Designing a minibinder against a sigma-70 family sigma factor

The target is a sigma-70 family RNA polymerase sigma factor from Eubacteriales, possibly just one domain of it. Proteins of this family direct bacterial RNA polymerase to promoters.

Target sequence: MKKIPITDYLYADSETGAQRLNCSRATRSALKAVLPQVIRRELTPQQRRCLELRFGKMMSQQEIARELHVSQPTVSRHLKTALGTLSNRLYYCKSALSRANDSWIKYLE

Starting binder, 64 residues: GDEDADDRRGVFVPLQAILAIRLFGISPEEERALRSLLAAYEVAKRRGDRRARRRIRRRIRRVL

Modelled complex:
Amino acid sequence: MKKIPITDYLYADSETGAQRLNCSRATRSALKAVLPQVIRRELTPQQRRCLELRFGKMMSQQEIARELHVSQPTVSRHLKTALGTLSNRLYYCKSALSRANDSWIKYLE
Amino acid sequence: GDEDADDRRGVFVPLQAILAIRLFGISPEEERALRSLLAAYEVAKRRGDRRARRRIRRRIRRVL
């Protein structure tokens, strides 16, 4: 079975329906800072482990499946669900931050 | 001992790039740069080129 390149994970937006919004550099920095906490709190241990092996150690899904003693379709599902969860949680964080910034600017007028 | 803090922080750098492209509509120049760097990173990993992976991670961080 051929390896799935890491760039294939760039094209999942149509499946999740995730909204793409432009981010300021400050907003991206804030979201980057909370990412480890979101991974720890919102993902199952299996999902987190799959993310670390795939993106940290750059293991293929087949290699991860062997490492964790699960099927490759299970690894694929864990990765898809993990990325969807992260996208959803970070989208809500971004939305709240944008609304707070707008209110603060109005206050300073 | 352990690998330095750069190697540990590097675990999330490819993930952060993917999330930036998927989720937060970065500029076309930033997206183009990240896509190129992610592709090069995967090639460097397949070759076992640890030095190239480290350089590419640093470049990704600058875009992010």
């Amino acid at each position: 079975m051929k390896k799935i390149p890491i760039t294939d994970y760039l094209y999942a937006d149509s499946e999740t329906g995730a909204q793409r919004l432009n981010c300021s550099r400050a907003t991206r920095s804030a979201l980057k800072a909370v990412l480890p906490q979101v991974i720890r709190r919102e993902l199952t241990p299996q999902q987190r482990r799959c993310l670390e092996l795939r993106f940290g150690k750059m293991m293929s899904q087949q290699e991860i499946a062997r490492e964790l003693h699960v099927s490759q379709p299970t690894v694929s599902r864990h990765l898809k669900t993990a990325l969807g969860t992260l996208s959803n949680r970070l989208y809500y964080c971004k939305s709240a931050l944008s609304r707070a910034n707008d209110s603060w600017i109005k206050y300073l007028e | 001992g352990d690998e330095d803090a750069d190697d540990r922080r590097g675990v999330f750098v490819p993930l952060q790039a993917i999330l930036a492209i998927r989720l937060f509509g970065i500029s076309p120049e930033e997206e183009r740069a990240l896509r190129s760097l992610l592709a090069a990173y995967e090639v460097a990993k397949r070759r076992g080129d640890r030095r190239a992976r480290r350089r590419i991670r640093r470049r990704i961080r600058r875009v992010l």

The site is mostly helical. It includes the target's nonpolar I6, L10, L35, I39, L51, F55, L86 and L90, its loop residue M58, and its basic R20, R28, K32, R54 and K57. The binder approaches mainly with its first two helices.

All structures here, and all effects of changing the sequence, are computed rather than measured. Each variant is made from the baseline, the best design up to that point, and compared with it. Substitutions are always in the binder.

1. What does A5->D, in helix 1, do to binding? Result: The prediction is essentially unchanged, and the starting design remains the baseline. Neither alanine nor aspartate keeps a steady contact with the target, so the new charge probably has little to act on. Elsewhere, the backbone of binder L64 gains a hydrogen bond to target K32, while binder R22 loses contact with target L10.

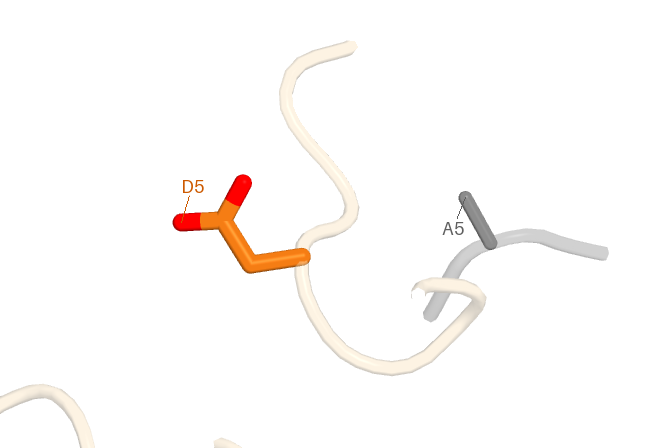
A5->D with the old binder laid onto the new pose, in the close-up colours of gray for the old side chain, orange for the new and blue for target residues, though none is near enough to draw here. The close-ups each come from a single predicted structure, whose polar contacts are dashed; the text goes by what most predictions agree on, which may be fewer bonds.

2. How does L23->K, in helix 1, fare? Result: It is predicted to weaken binding and is dropped. The leucine rests against target S87 and L90, whereas the lysine variant cannot be placed reliably on the target. A charged side chain is probably a poor substitute beside the nonpolar L90.

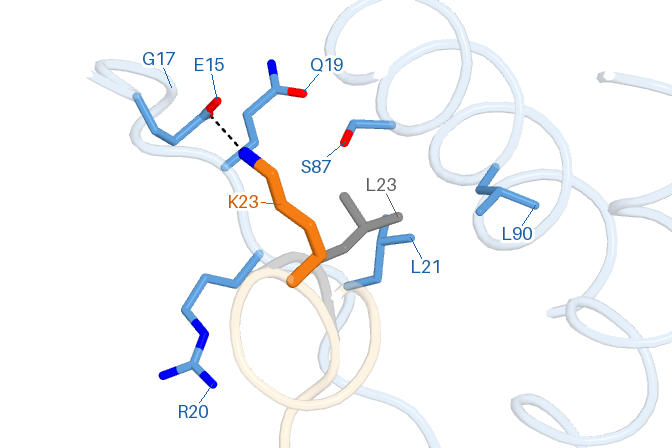
L23->K with target residues including R20, L21, S87 and L90.

3. What follows from Y41->N, in helix 2? Result: Predicted binding is about the same, so the baseline stands. The tyrosine lies against target M58, but the small, polar asparagine finds no lasting partner. The binder shifts, bringing its I18 to target M58, V11 to target K57 and F24 to target L21, while giving up contacts with target I6, K32 and S87. This exchange may offset the loss of the ring.

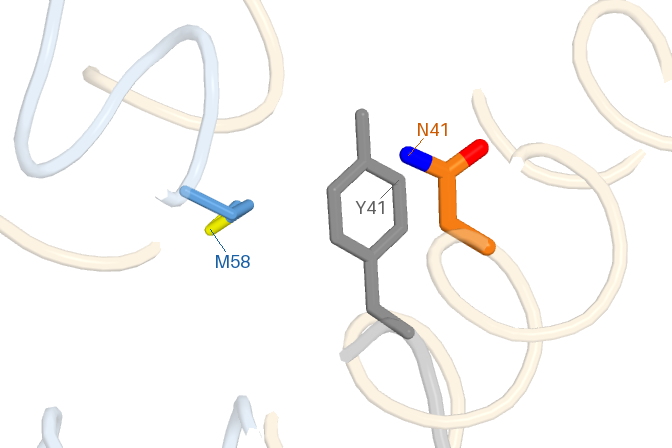
Y41->N beside target M58.

4. What is the effect of L64->D, at the binder's C-terminus? Result: This substitution is predicted to weaken binding and is not kept. The leucine only grazes target R25, R28 and K32. Aspartate might seem suited to those basic neighbours, yet the variant has no dependable modelled position on the target. The leucine's faint contacts do not explain the loss.

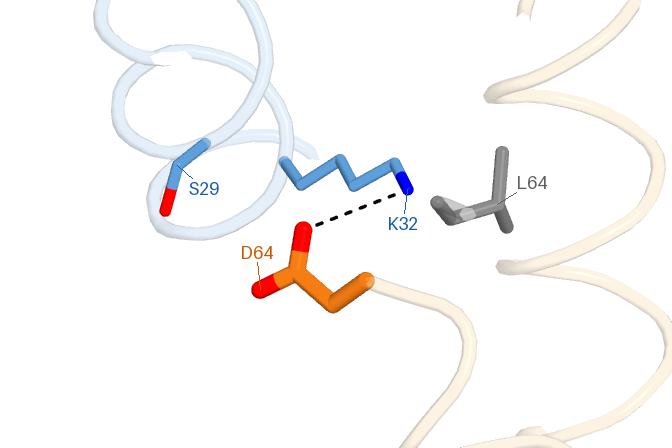
L64->D with target S29 and K32.

5. How does E31->G/Y41->F, both in helix 2, compare? Result: Weaker binding is predicted, and both are discarded. In the baseline, binder E31 forms a salt bridge with target R20 and binder Y41 touches target M58; the variant's placement is uncertain. Glycine removes the charge and can destabilize a helix, while phenylalanine removes only a hydroxyl. Since position 41 tolerates asparagine, the glycine is the likelier cause, though it is not tested alone.

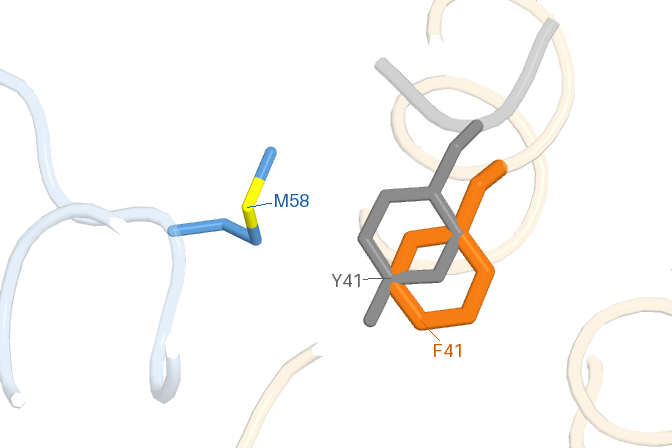
Y41->F beside target M58, with the variant laid onto the earlier design's pose.

6. What happens with R22->W, in helix 1? Result: Tryptophan is predicted to weaken binding, and arginine stays. The arginine lies along target L10 and A12 and forms a salt bridge with target D13. With tryptophan, no convincing binding arrangement emerges. The rigid, bulky ring may fit badly where a flexible chain with a polar tip can settle.

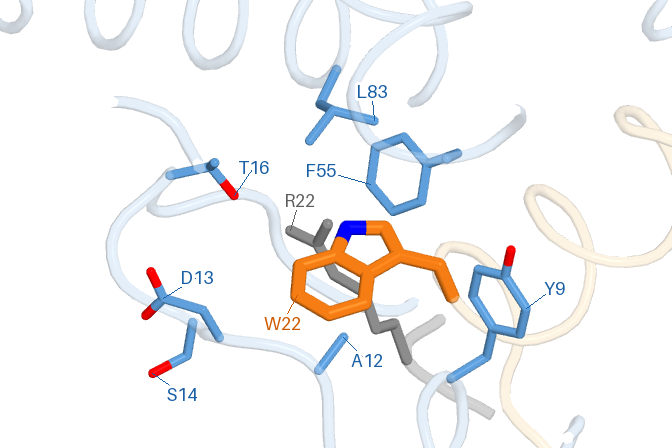
R22->W with target residues including Y9, A12, D13 and L83.

7. And R22->Q, at the same position? Result: Predicted binding hardly moves, and the baseline is retained. Glutamine gives up the salt bridge to target D13, but lies against target L10 and Y11 and hydrogen-bonds to the backbone of that Y11. The positive charge therefore appears dispensable. Taken with the tryptophan variant, this suggests that a flexible, polar side chain is what suits the position.

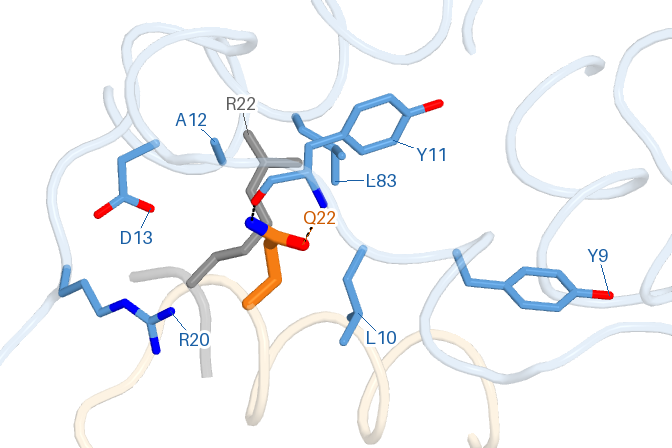
R22->Q with target residues including L10, Y11, A12 and D13.

8. What does P14->V/K45->Y, in helices 1 and 2 respectively, do? Result: The pair is predicted to strengthen binding and becomes the baseline. Proline only brushes target I6 and F55, whereas valine sits against both. Lysine meets target M58 alone, while tyrosine spreads across target G56, K57 and M58. Binder D7 also gains a salt bridge to target K57. Removing a proline may steady helix 1, and tyrosine offers a broad face without a positive charge, but the two contributions cannot be separated.

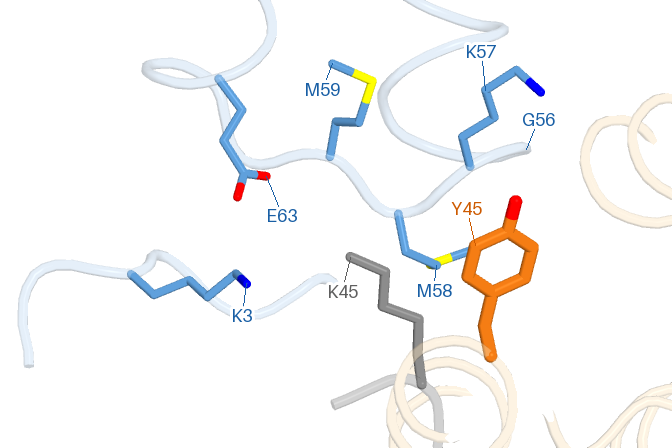
K45->Y with target residues including G56, K57 and M58.

9. How does F24->L, in the loop after helix 1, turn out? Result: No real change in binding is predicted, so phenylalanine remains. Its ring contacts target C23 and L31. Leucine keeps C23 and trades L31 for target T27 and K94. This spot seems to accept either nonpolar shape.

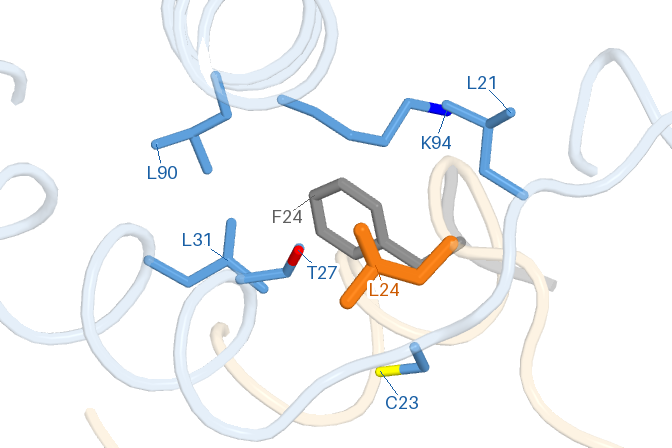
F24->L with target residues including C23, T27, L31 and K94.

10. What comes of R35->W/E42->V, both in helix 2? Result: Together they are predicted to weaken binding, and neither is kept. Binder R35 touches target L10, while tryptophan meets target T7 instead. Binder E42 hydrogen-bonds to the backbone of target I6, lies against target I6 and M58, and forms a salt bridge with target R54. Valine can make neither polar bond and merely skims M58. Helix 1 also loses contacts with target L10, L51 and L86. Losing the glutamate is a plausible cause, but the tryptophan may contribute.

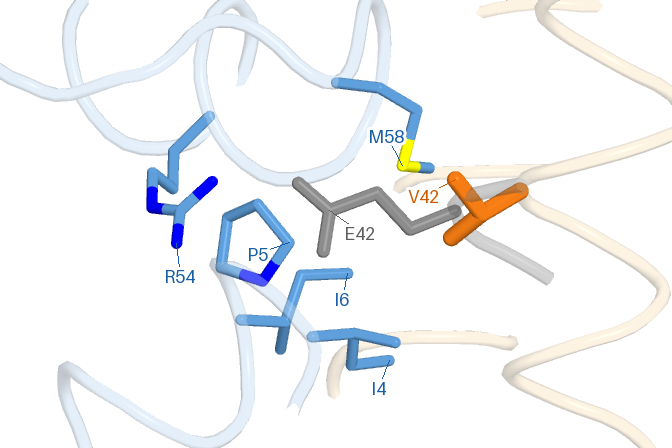
E42->V with target residues including I6, R54 and M58.

11. What is the effect of L15->N, in helix 1? Result: It is predicted to weaken binding severely and is rejected. The leucine nestles against target L51 and F55, and without it the binder finds no well-defined place on the target. Asparagine probably brings a polar amide into a greasy patch with little to satisfy its hydrogen bonds.

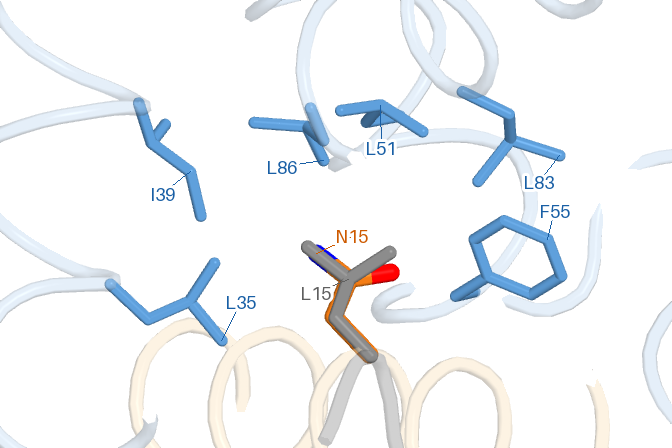
L15->N with target residues including L35, L51, F55 and L86.

12. How does A39->G, in helix 2, compare? Result: Binding is predicted to stay roughly level, and the baseline holds. Alanine makes only glancing contact with target T7, and glycine is similarly marginal against target I6. The lost methyl group apparently contributes little. Elsewhere, binder R46 gains a hydrogen bond to the backbone of target M58.

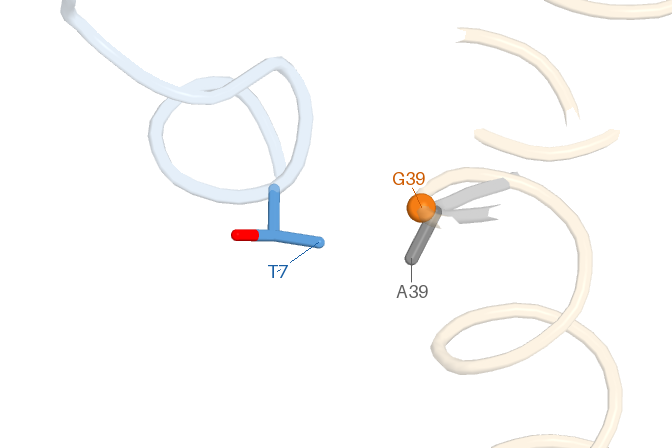
A39->G beside target T7.

13. What about A39->L? Result: Leucine is predicted to strengthen binding and joins the baseline. It rests properly against target T7, which alanine hardly reaches, and binder R46 no longer sits near the like charge of target K3. With glycine and alanine about equal, a reasonable inference is that both are too short, whereas leucine spans the gap.

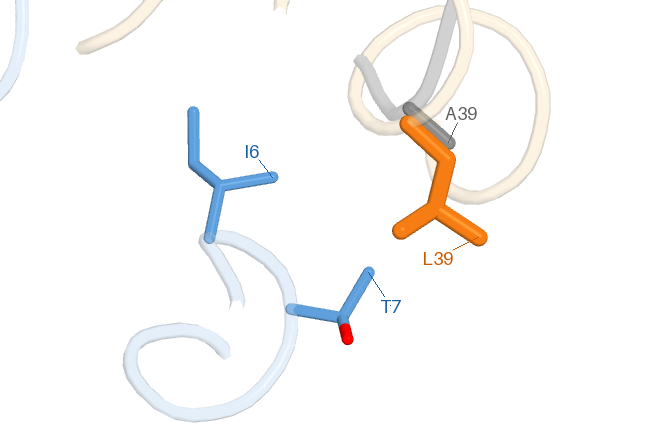
A39->L with target I6 and T7.

14. What does L15->G/Y45->R, in helices 1 and 2 respectively, produce? Result: The prediction is for much weaker binding, and the variant is discarded. Glycine leaves only a trace of contact with target F55, where leucine engages target L51 and F55. Arginine abandons the tyrosine's place on target G56, K57 and M58 and lies against target K3. The binder shifts, and its D7 loses the salt bridge to target K57. Removing the leucine's nonpolar bulk could explain much of this, in line with the asparagine variant, but the arginine's share is unknown.

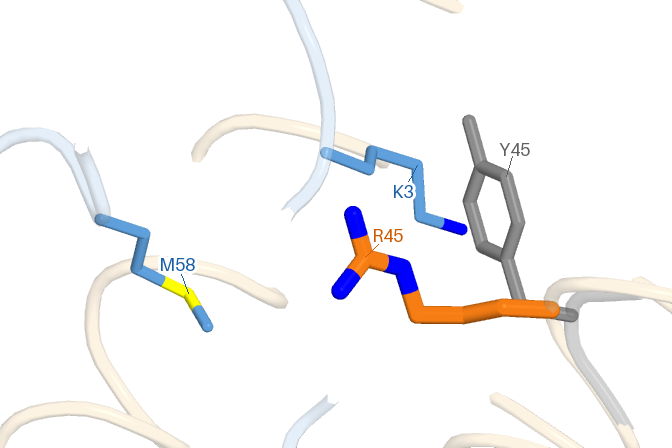
Y45->R with target K3 and M58, the old binder laid onto the new pose.

15. How does V11->T, in helix 1, fare? Result: Predicted binding is little different, so the substitution is not adopted. Valine touches target E52 and G56. Threonine, similar in size, instead hydrogen-bonds to the backbone of that G56. The new polar bond may simply balance the lost nonpolar contact.

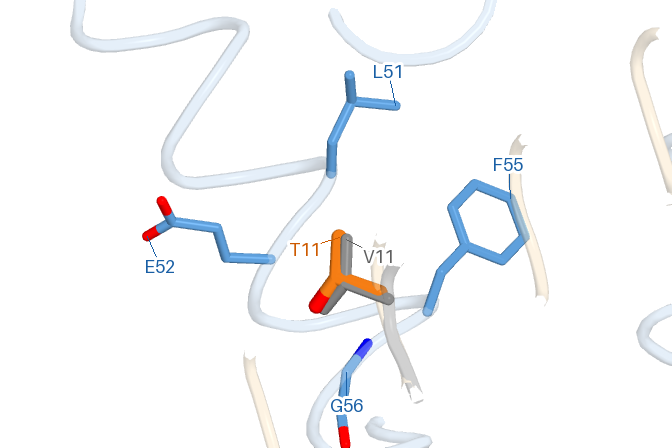
V11->T with target L51, E52, F55 and G56.

16. And V11->F? Result: This variant is predicted to strengthen binding and takes over as the baseline. The ring keeps the valine's contacts with target E52 and G56 and extends to target I39, L51 and F55. Binder L15 gives up L51 and F55 and meets target L35, while binder V14 gains target M58. Phenylalanine probably fills a nonpolar hollow that valine and threonine are too small to occupy.

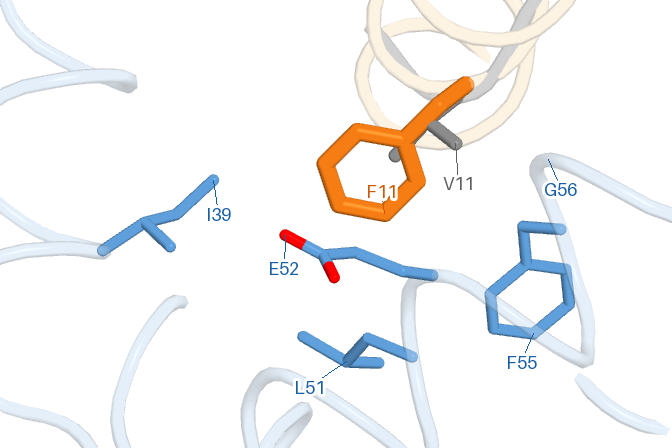
V11->F with target I39, L51, E52, F55 and G56.

17. What follows from I26->K/E42->A, in the loop after helix 1 and in helix 2 respectively? Result: The combination is predicted to weaken binding sharply and is dropped. Isoleucine just brushes target R28, and lysine puts a like charge beside it. Alanine loses the glutamate's bonds to target R54 and the backbone of target I6, leaving faint contact with target I4, I6 and M58. Binder I18 and I21 also leave target L10. Repulsion and the lost polar bonds may both matter, since neither substitution is isolated.

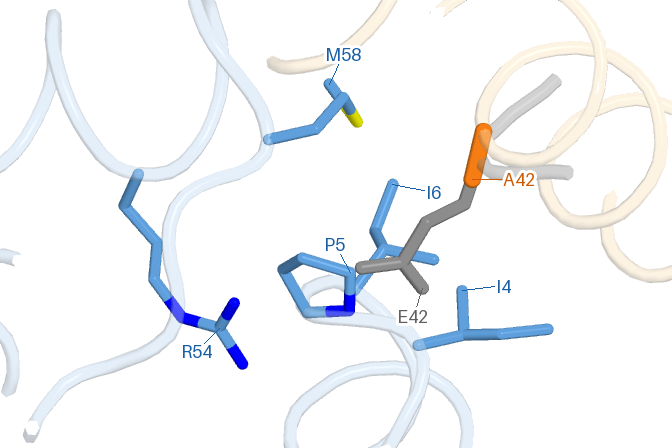
E42->A with target residues including I4, I6, R54 and M58.

18. What does E30->D, in helix 2, change? Result: Predicted binding is much as before, and the baseline is kept. In this baseline the glutamate is only fleetingly near target R28, and the shorter aspartate has no stable contact, so there seems little to lose. Binder E31 gains a hydrogen bond to target Y11.

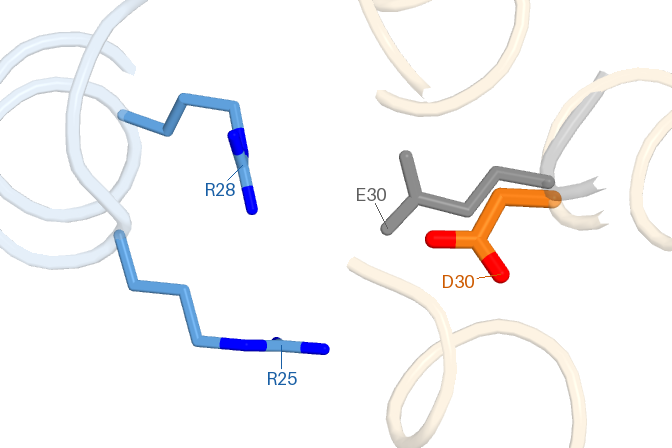
E30->D with target R25 and R28.

The best design overall is variant 16, which carries V11->F/P14->V/A39->L/K45->Y. It is predicted to bind far more strongly than the starting design, with a confidently modelled interface.

Final sequence: GDEDADDRRGFFVVLQAILAIRLFGISPEEERALRSLLLAYEVAYRRGDRRARRRIRRRIRRVL

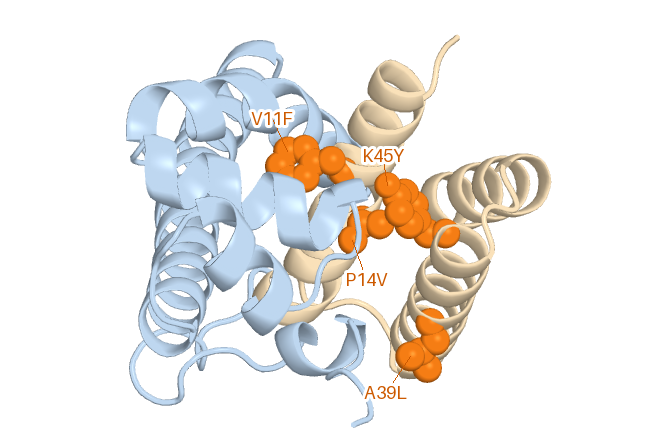
The whole final complex, with the target pale blue, the binder pale orange and the side chains that differ from the start as orange spheres.

What does this target want from a binder? The predictions favor a nonpolar face on helix 1. That means a large ring at binder position 11, against target I39, L51 and F55, and leucines at 15 and 23, against target L35 and L86 and target S87 and L90 respectively. Binder I18, L19 and I21 extend this face, though they are never varied. Position 22 accepts the flexible, polar arginine or glutamine, and position 24 either phenylalanine or leucine.

On helix 2, the predictions favor leucine at 39 to reach target T7, and tyrosine at 45 over target K57 and M58, a gain seen only together with valine at 14. Glutamate at 42 looks worth keeping for its bonds to target R54 and the I6 backbone, although it is only ever replaced alongside another substitution. Binder positions 5, 30 and 41 appear more forgiving.

The predictions argue against asparagine at 15, lysine at 23, tryptophan at 22 and aspartate at 64. With less certainty, because they come in pairs, they also disfavor glycine at 15 or 31 and new positive charges at 26 or 45, near the target's own basic residues.